The target was a cyclase from Actinomycetes.

Target sequence: MIIARMAPADEHEVAAIFGSYDQTSMPHEIGVRSRSLFRFHELYVHLIEFDRPGPEAMKIAQSLPDFRRISEELRPYITAYDPNWQSPRDAMAQRFYHWTAAPEGVARPQAGGRR

Starting minibinder sequence: SPREVEAELKEEDGSTIDFFAVLEDDGVFLSMFAVTEDGNVFYFMPVRVPPEHVEEARRLVDELAERPSEETLRKLVNLSFKLEGEEARAKRAQ

In silico complex, binder last:
Amino acid sequence: MIIARMAPADEHEVAAIFGSYDQTSMPHEIGVRSRSLFRFHELYVHLIEFDRPGPEAMKIAQSLPDFRRISEELRPYITAYDPNWQSPRDAMAQRFYHWTAAPEGVARPQAGGRR
Amino acid sequence: SPREVEAELKEEDGSTIDFFAVLEDDGVFLSMFAVTEDGNVFYFMPVRVPPEHVEEARRLVDELAERPSEETLRKLVNLSFKLEGEEARAKRAQ
Repeated sequence: MIIARMAPADEHEVAAIFGSYDQTSMPHEIGVRSRSLFRFHELYVHLIEFDRPGPEAMKIAQSLPDFRRISEELRPYITAYDPNWQSPRDAMAQRFYHWTAAPEGVARPQAGGRR
Repeated sequence: SPREVEAELKEEDGSTIDFFAVLEDDGVFLSMFAVTEDGNVFYFMPVRVPPEHVEEARRLVDELAERPSEETLRKLVNLSFKLEGEEARAKRAQ
């Protein structure tokens, strides 16, 4: 997840930049399953789903030249939402609720009592 | 190939910061992500270090690579956020 600032006028340019790189081998090398970009006023949210654990995918991404290139192309458009952020924690959304549906028919009761 | 340096910082809240630097002849690129204790991944705005800060960034990255320390890594993380903030303020002033 990335949370940042983007002017509404820059939507099409940012989408074009990602569209260009998503046609290369880079998303497959990283293991990107899907990418969604959202804007609410000047709030920018980028959600990425990976086909592998996120930390593994991000370590691969950080070593790729194309990751640096797309990051540089995006910099004119995507900036810190709060320019006074001073630490990683200031830039992290806090998950205050999480729920996962169980697959249908999965829950078998653990055998009670004796073994 | 450009010279690459990676380091990890463990925060007191159980989260980790994975820090990555690329040193080129004419510049420095800094990037990082955080993993929370419950496994969420947050990406931060990567920075290409502006010319007035390149010497400082190179010195810190070289020090980190030669003598890894939490102090040096925190200086680089703080520099990355300072630069991001400066860019955001400059853009908003336009």

All structures and binding effects described here were computed, and none was measured.

The replacement Y43Q, in strand 4 of the binder, was predicted to be helpful. Tyrosine had rested against target M1, I2, I48, F50 and M58. Glutamine kept the backbone hydrogen bond to M1 and lay against target I2, M58 and F67, suggesting that a slimmer, flexible side chain fitted this hydrophobic patch more easily. This variant became the parent.

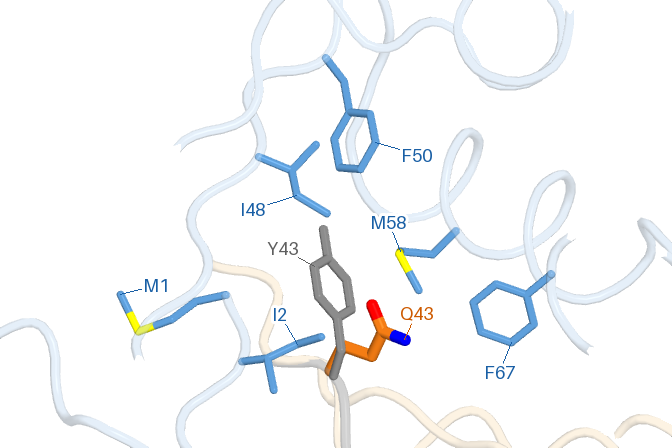
Y43Q near target M1, I2, M58 and F67, with the old side chain gray, the new one orange and target residues blue. Throughout, dashed lines are the polar contacts of just the one model drawn; the description keeps to bonds found in a majority of the models.

For D18N+F29Q, in strands 2 and 3, the predicted effect was negative. Neutral asparagine gave up the salt bridge to target K59, while glutamine retained target R68 but lost the ring's contacts with F67 and S71. Either the missing charge or the reduced packing could have been responsible.

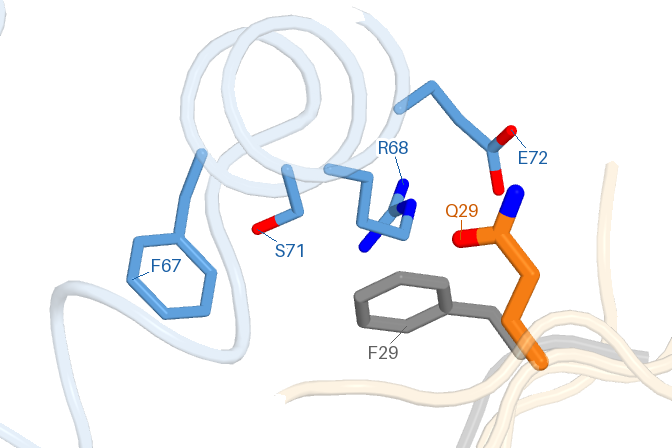
F29Q beside target F67, R68 and S71.

M32L, in strand 3, was predicted to be harmless but offered no gain, so the parent was kept. The backbone hydrogen bond to target Q62 faded to a marginal contact, while binder K91 gained a hydrogen bond to the backbone of target R75. The bond at position 32 therefore seemed dispensable.

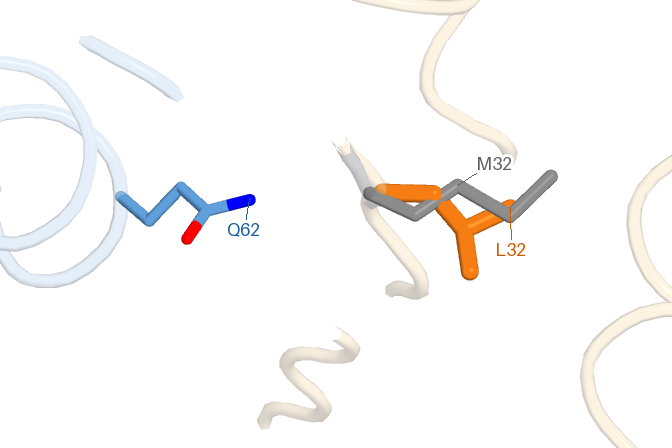
M32L next to target Q62.

A34R, also in strand 3, made the design less likely to bind, by the model. Arginine preserved alanine's contact with target M92 and added a hydrogen bond to the backbone of A93. However, binder F42 lost target I3, A91 and M92, so the long side chain may have displaced useful packing nearby.

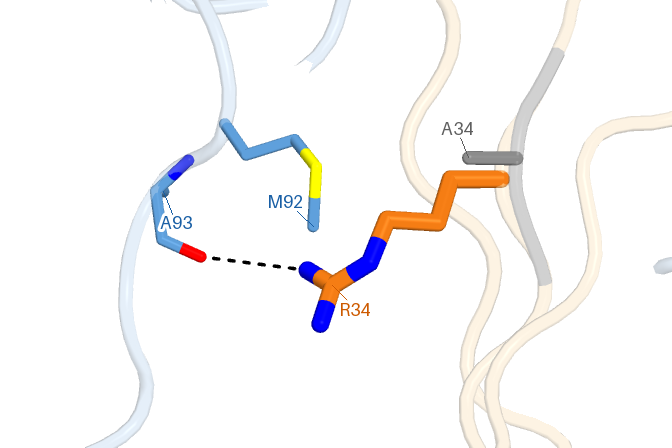
A34R with target M92 and A93.

Q43F returned an aromatic ring to strand 4 and was predicted to be harmful. Phenylalanine had the same target partners as glutamine, so its own contacts did not explain the result. Elsewhere, binder S31 and M32 lost interactions with target Q62, and binder N40 with target R95, perhaps as the interface adjusted to the ring.

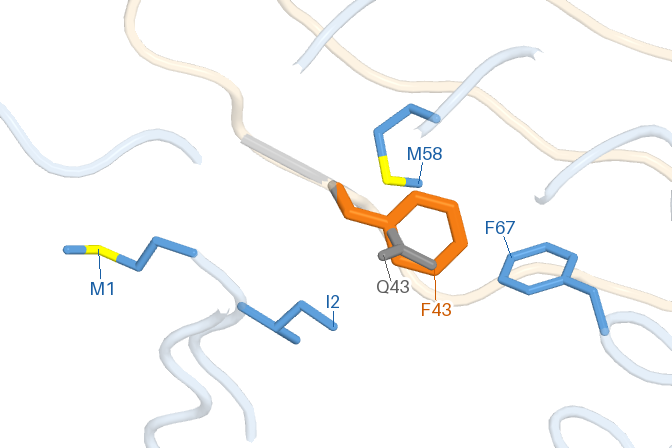
Q43F among target M1, I2, M58 and F67.

F20A+M45L, in strand 2 and the loop after strand 4, had a positive predicted effect. Alanine still touched target Q62 but no longer S63, which binder E4 now reached. Leucine exchanged methionine's contact with target I78 for A4 and T79, and the salt bridge from binder E6 to target K59 disappeared. More compact side chains may have let the surfaces settle together, though neither replacement was tested alone. Both were carried into the new parent.

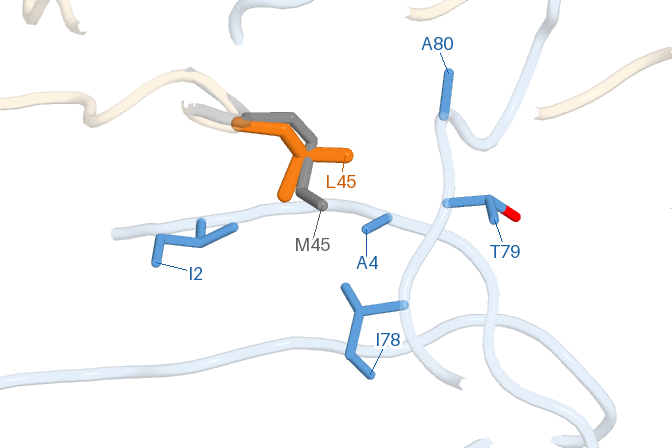
M45L near target A4, I78 and T79.

L45Y, at the same loop position, was predicted to be harmful. Tyrosine left target A4 and T79 for R75 and I78, forming a hydrogen bond to the R75 backbone. Binder F42 lost target I3 and A91, and binder F81 also lost A91. The ring probably could not sit where leucine had.

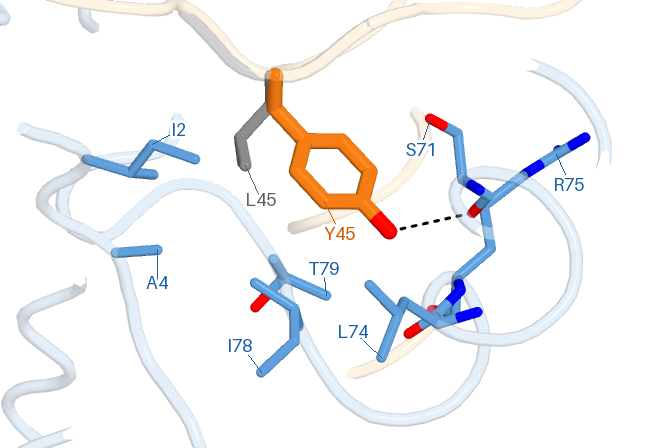
L45Y with target A4, R75, I78 and T79.

With E4L+A34T, in strands 1 and 3, the model made binding less likely. Leucine touched target S63 as glutamate had, and threonine reached target P88 in addition to M92. Meanwhile binder F29 slipped from target F67 and S71 toward E72. Crowding at position 34 would agree with A34R, but this pair did not isolate the cause.

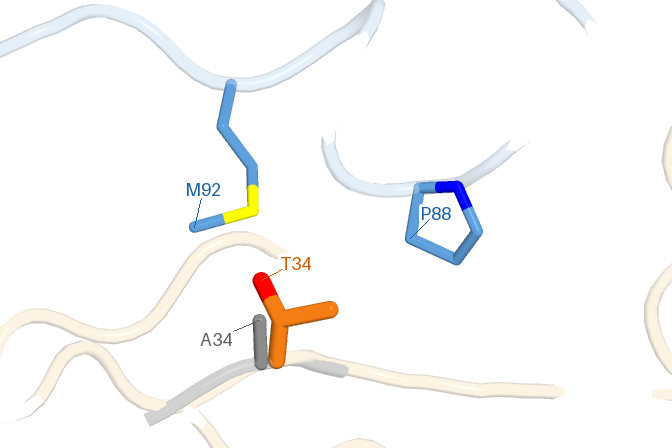
A34T beside target P88 and M92.

The predicted effect of V41F+Q43F, both in strand 4, was negative. Binder F41 added target M58 to valine's contacts with G54 and P55, and binder F43 kept glutamine's packing partners. Both positions, however, lost their backbone hydrogen bonds to target M1. The rings may have pried the strand away from the target's N terminus.

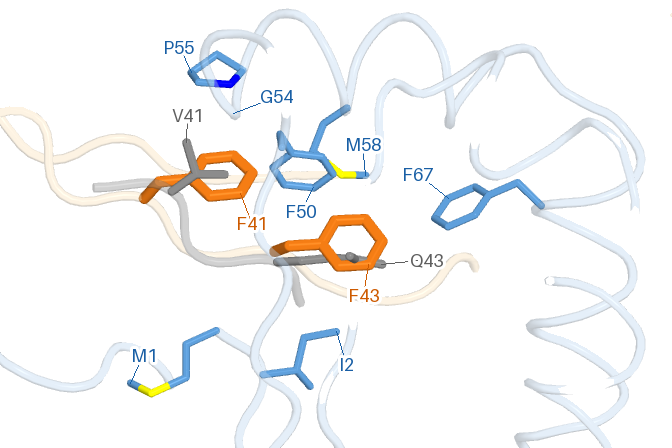
V41F+Q43F near target M1, G54, P55, M58 and F67.

A88I, in helix 2, was predicted to be very harmful. Alanine had touched only target P83, whereas isoleucine also met T79 and A80. On the binder's sheet, F29 lost target F67, and S31 and M32 lost interactions with target Q62. The branched side chain plausibly acted as a wedge that shifted the binder.

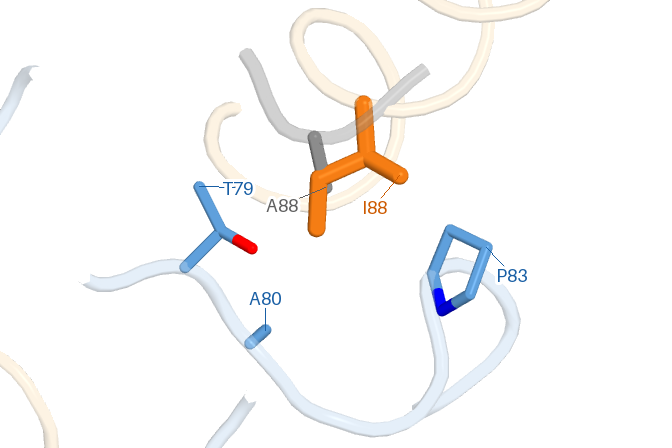
A88I against target T79, A80 and P83.

V35W+E87W, in strand 3 and helix 2, had a negative predicted effect. Binder W35 reached only target P55, as valine had. Binder W87 lay against target R75 and T79 and hydrogen-bonded to the R75 backbone, but glutamate's salt bridge to that arginine was gone. Lost charge pairing, added bulk or both could account for the outcome.

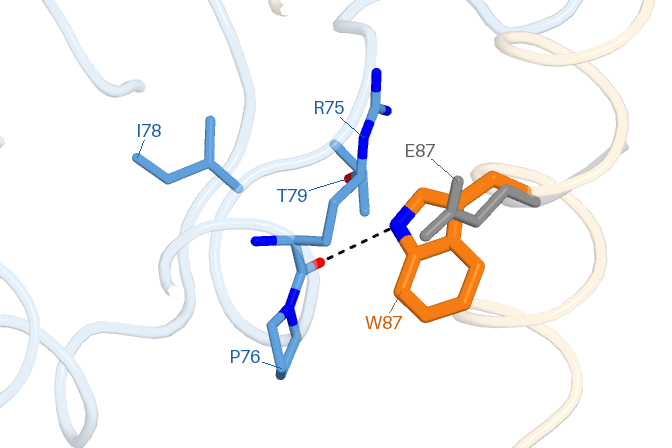
E87W alongside target R75 and T79.

F81W, in helix 2, left the design far less likely to bind, by the model. Like phenylalanine, tryptophan contacted target W85, Q86, S87, P88 and A91, and it added a hydrogen bond to the W85 backbone. These local contacts did not explain the large penalty. Losses at binder F29 and M32 hinted that the larger ring changed how the sheet was seated.

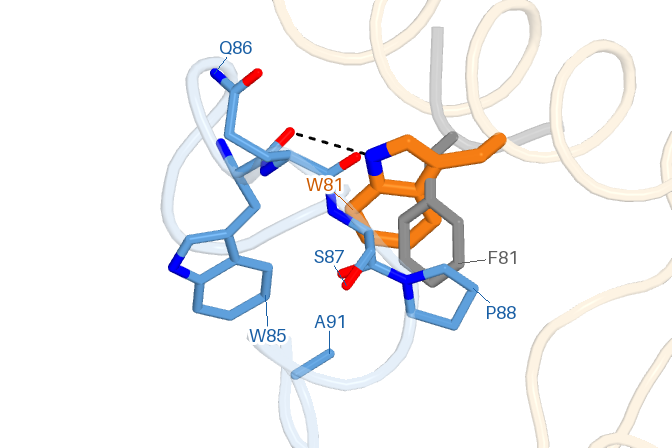
F81W with target W85, Q86, S87, P88 and A91.

Q43F, now made in the parent carrying F20A+M45L, was again predicted to be harmful. The ring kept the backbone bond to target M1 and the packing with I2 and M58, but traded F67 for I48. Binder F29 also lost target F67 and S71. The preference for glutamine over phenylalanine thus held in both backgrounds.

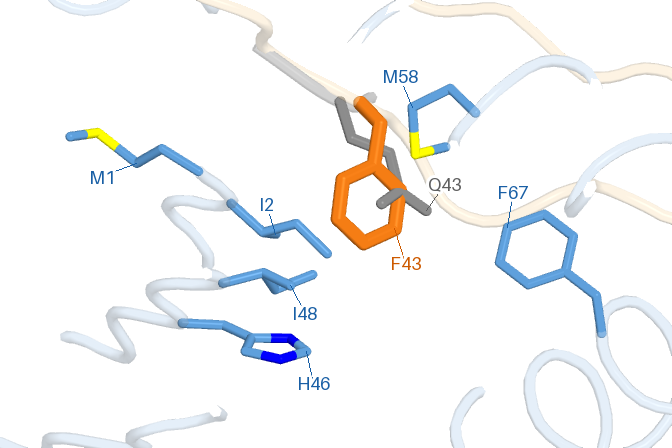
Q43F near target I2, I48, M58 and F67.

For G85W, in helix 2, the predicted effect was strongly negative. Glycine had only grazed target P83, while tryptophan pressed against target A80 and W85. Binder E4 lost target S63, and binder F29 lost target F67 and S71. Having no side chain here probably allowed the helix to approach the target loop closely.

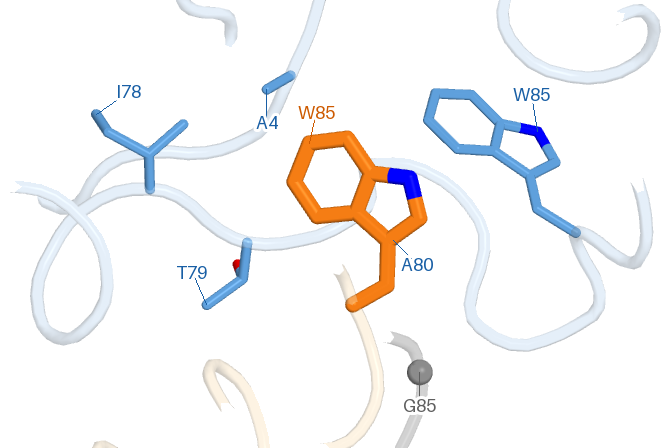
G85W near target A80 and W85, with the old binder superimposed on the new pose.

A20Q+Q43W, in strands 2 and 4, was predicted to be very harmful. Binder Q20 stayed against target Q62 and added a hydrogen bond to its backbone, while tryptophan added target I48 to the partners of position 43. Binder E4, F29 and M32 each lost an interaction. The result matched the poor showing of other rings at 43, although A20Q may have contributed.

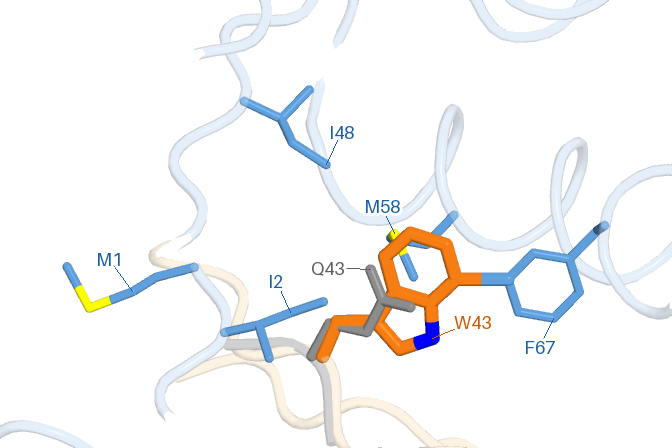
Q43W among target I2, I48, M58 and F67.

N40D+Q43A, both in strand 4, had a neutral predicted effect and was not carried forward. Aspartate turned a simple contact with target R95 into a salt bridge. Alanine kept the backbone bond to target M1 and still touched I2 and M58, but not F67. Position 43 may need little side chain, or a gain at one site may have offset a loss at the other.

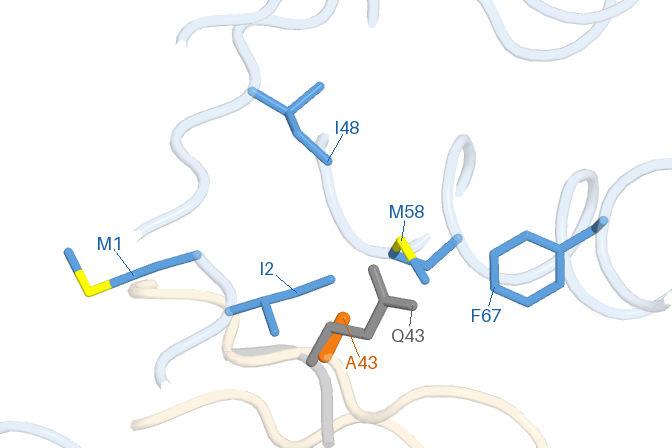
Q43A with target M1, I2, M58 and F67.

By the model, A88N in helix 2 made binding much less likely. Asparagine contacted target T79 in place of P83, and binder F29, M32 and N40 lost interactions with target F67, Q62 and R95, respectively. Since polar asparagine and nonpolar isoleucine both fared badly, size seemed a likelier cause than polarity.

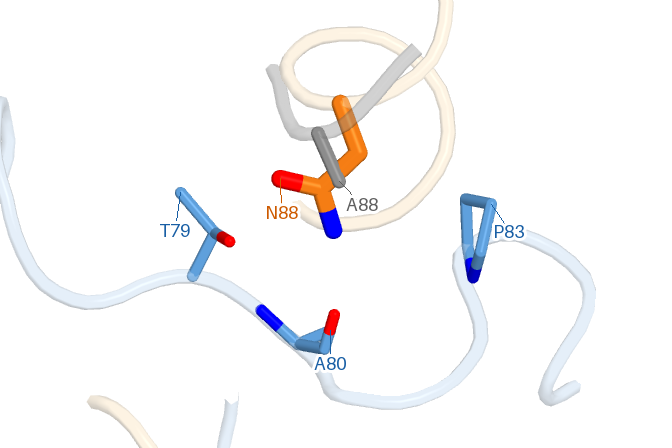
A88N beside target T79, A80 and P83.

E4L+F44Y, in strand 1 and the loop after strand 4, was predicted to be helpful. Leucine maintained the contact with target S63. Tyrosine gave up phenylalanine's contacts with target A91 and M92, but stayed against P88 and hydrogen-bonded to its backbone, while binder T36 picked up target M92. The added hydroxyl may have anchored the loop. Because E4L had also appeared in an unfavorable pair, F44Y was the more tempting explanation, but no variant isolated it. Both replacements were kept.

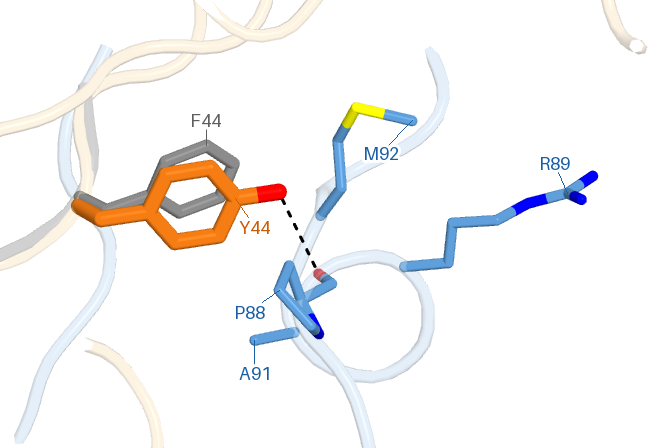
F44Y near target P88, A91 and M92.

The best design combined E4L+F20A+Y43Q+F44Y+M45L. By the model, it was far more likely to bind than the starting design, and its interface was predicted with confidence.

Final sequence: SPRLVEAELKEEDGSTIDFAAVLEDDGVFLSMFAVTEDGNVFQYLPVRVPPEHVEEARRLVDELAERPSEETLRKLVNLSFKLEGEEARAKRAQ

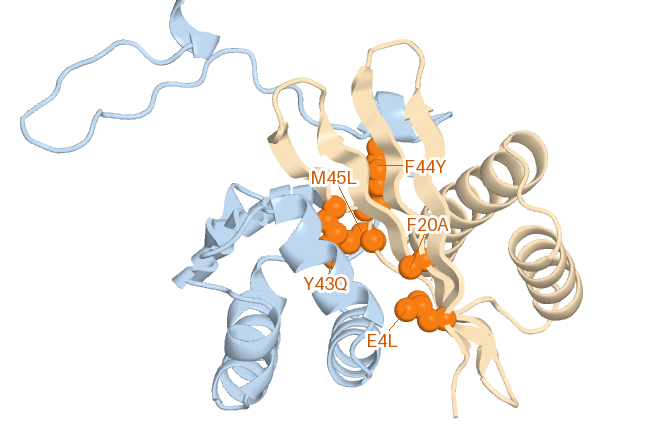
The final complex, with the target pale blue, the binder pale orange and side chains that differ from the start as orange spheres.

Overall, the predictions favored a binder whose strand 4 paired with the backbone of target M1 through positions 41 and 43. Aromatic packing surrounded this pairing: binder F29 on target F67, R68 and S71, binder F33 on the target helix from P55 to Q62, binder F42 on target M1, I3 and A91 to A93, and binder F81 on target W85 to P88. Acidic binder residues D13, D18, E24, D38 and E87 met target R89, K59, R68, R95 and R75, respectively, though none was tested alone.

At binder position 43, the predictions favored glutamine over tyrosine or phenylalanine. They also favored alanine at 34 and 88, glycine at 85, leucine over tyrosine at 45, and phenylalanine over tryptophan at 81. Binder L4, A20 and Y44 were supported only as members of pairs. The main thing to avoid was extra bulk, above all where helix 2 met the target between T79 and A91. Larger side chains often gained local contacts or a hydrogen bond while interactions elsewhere were lost and predicted binding worsened.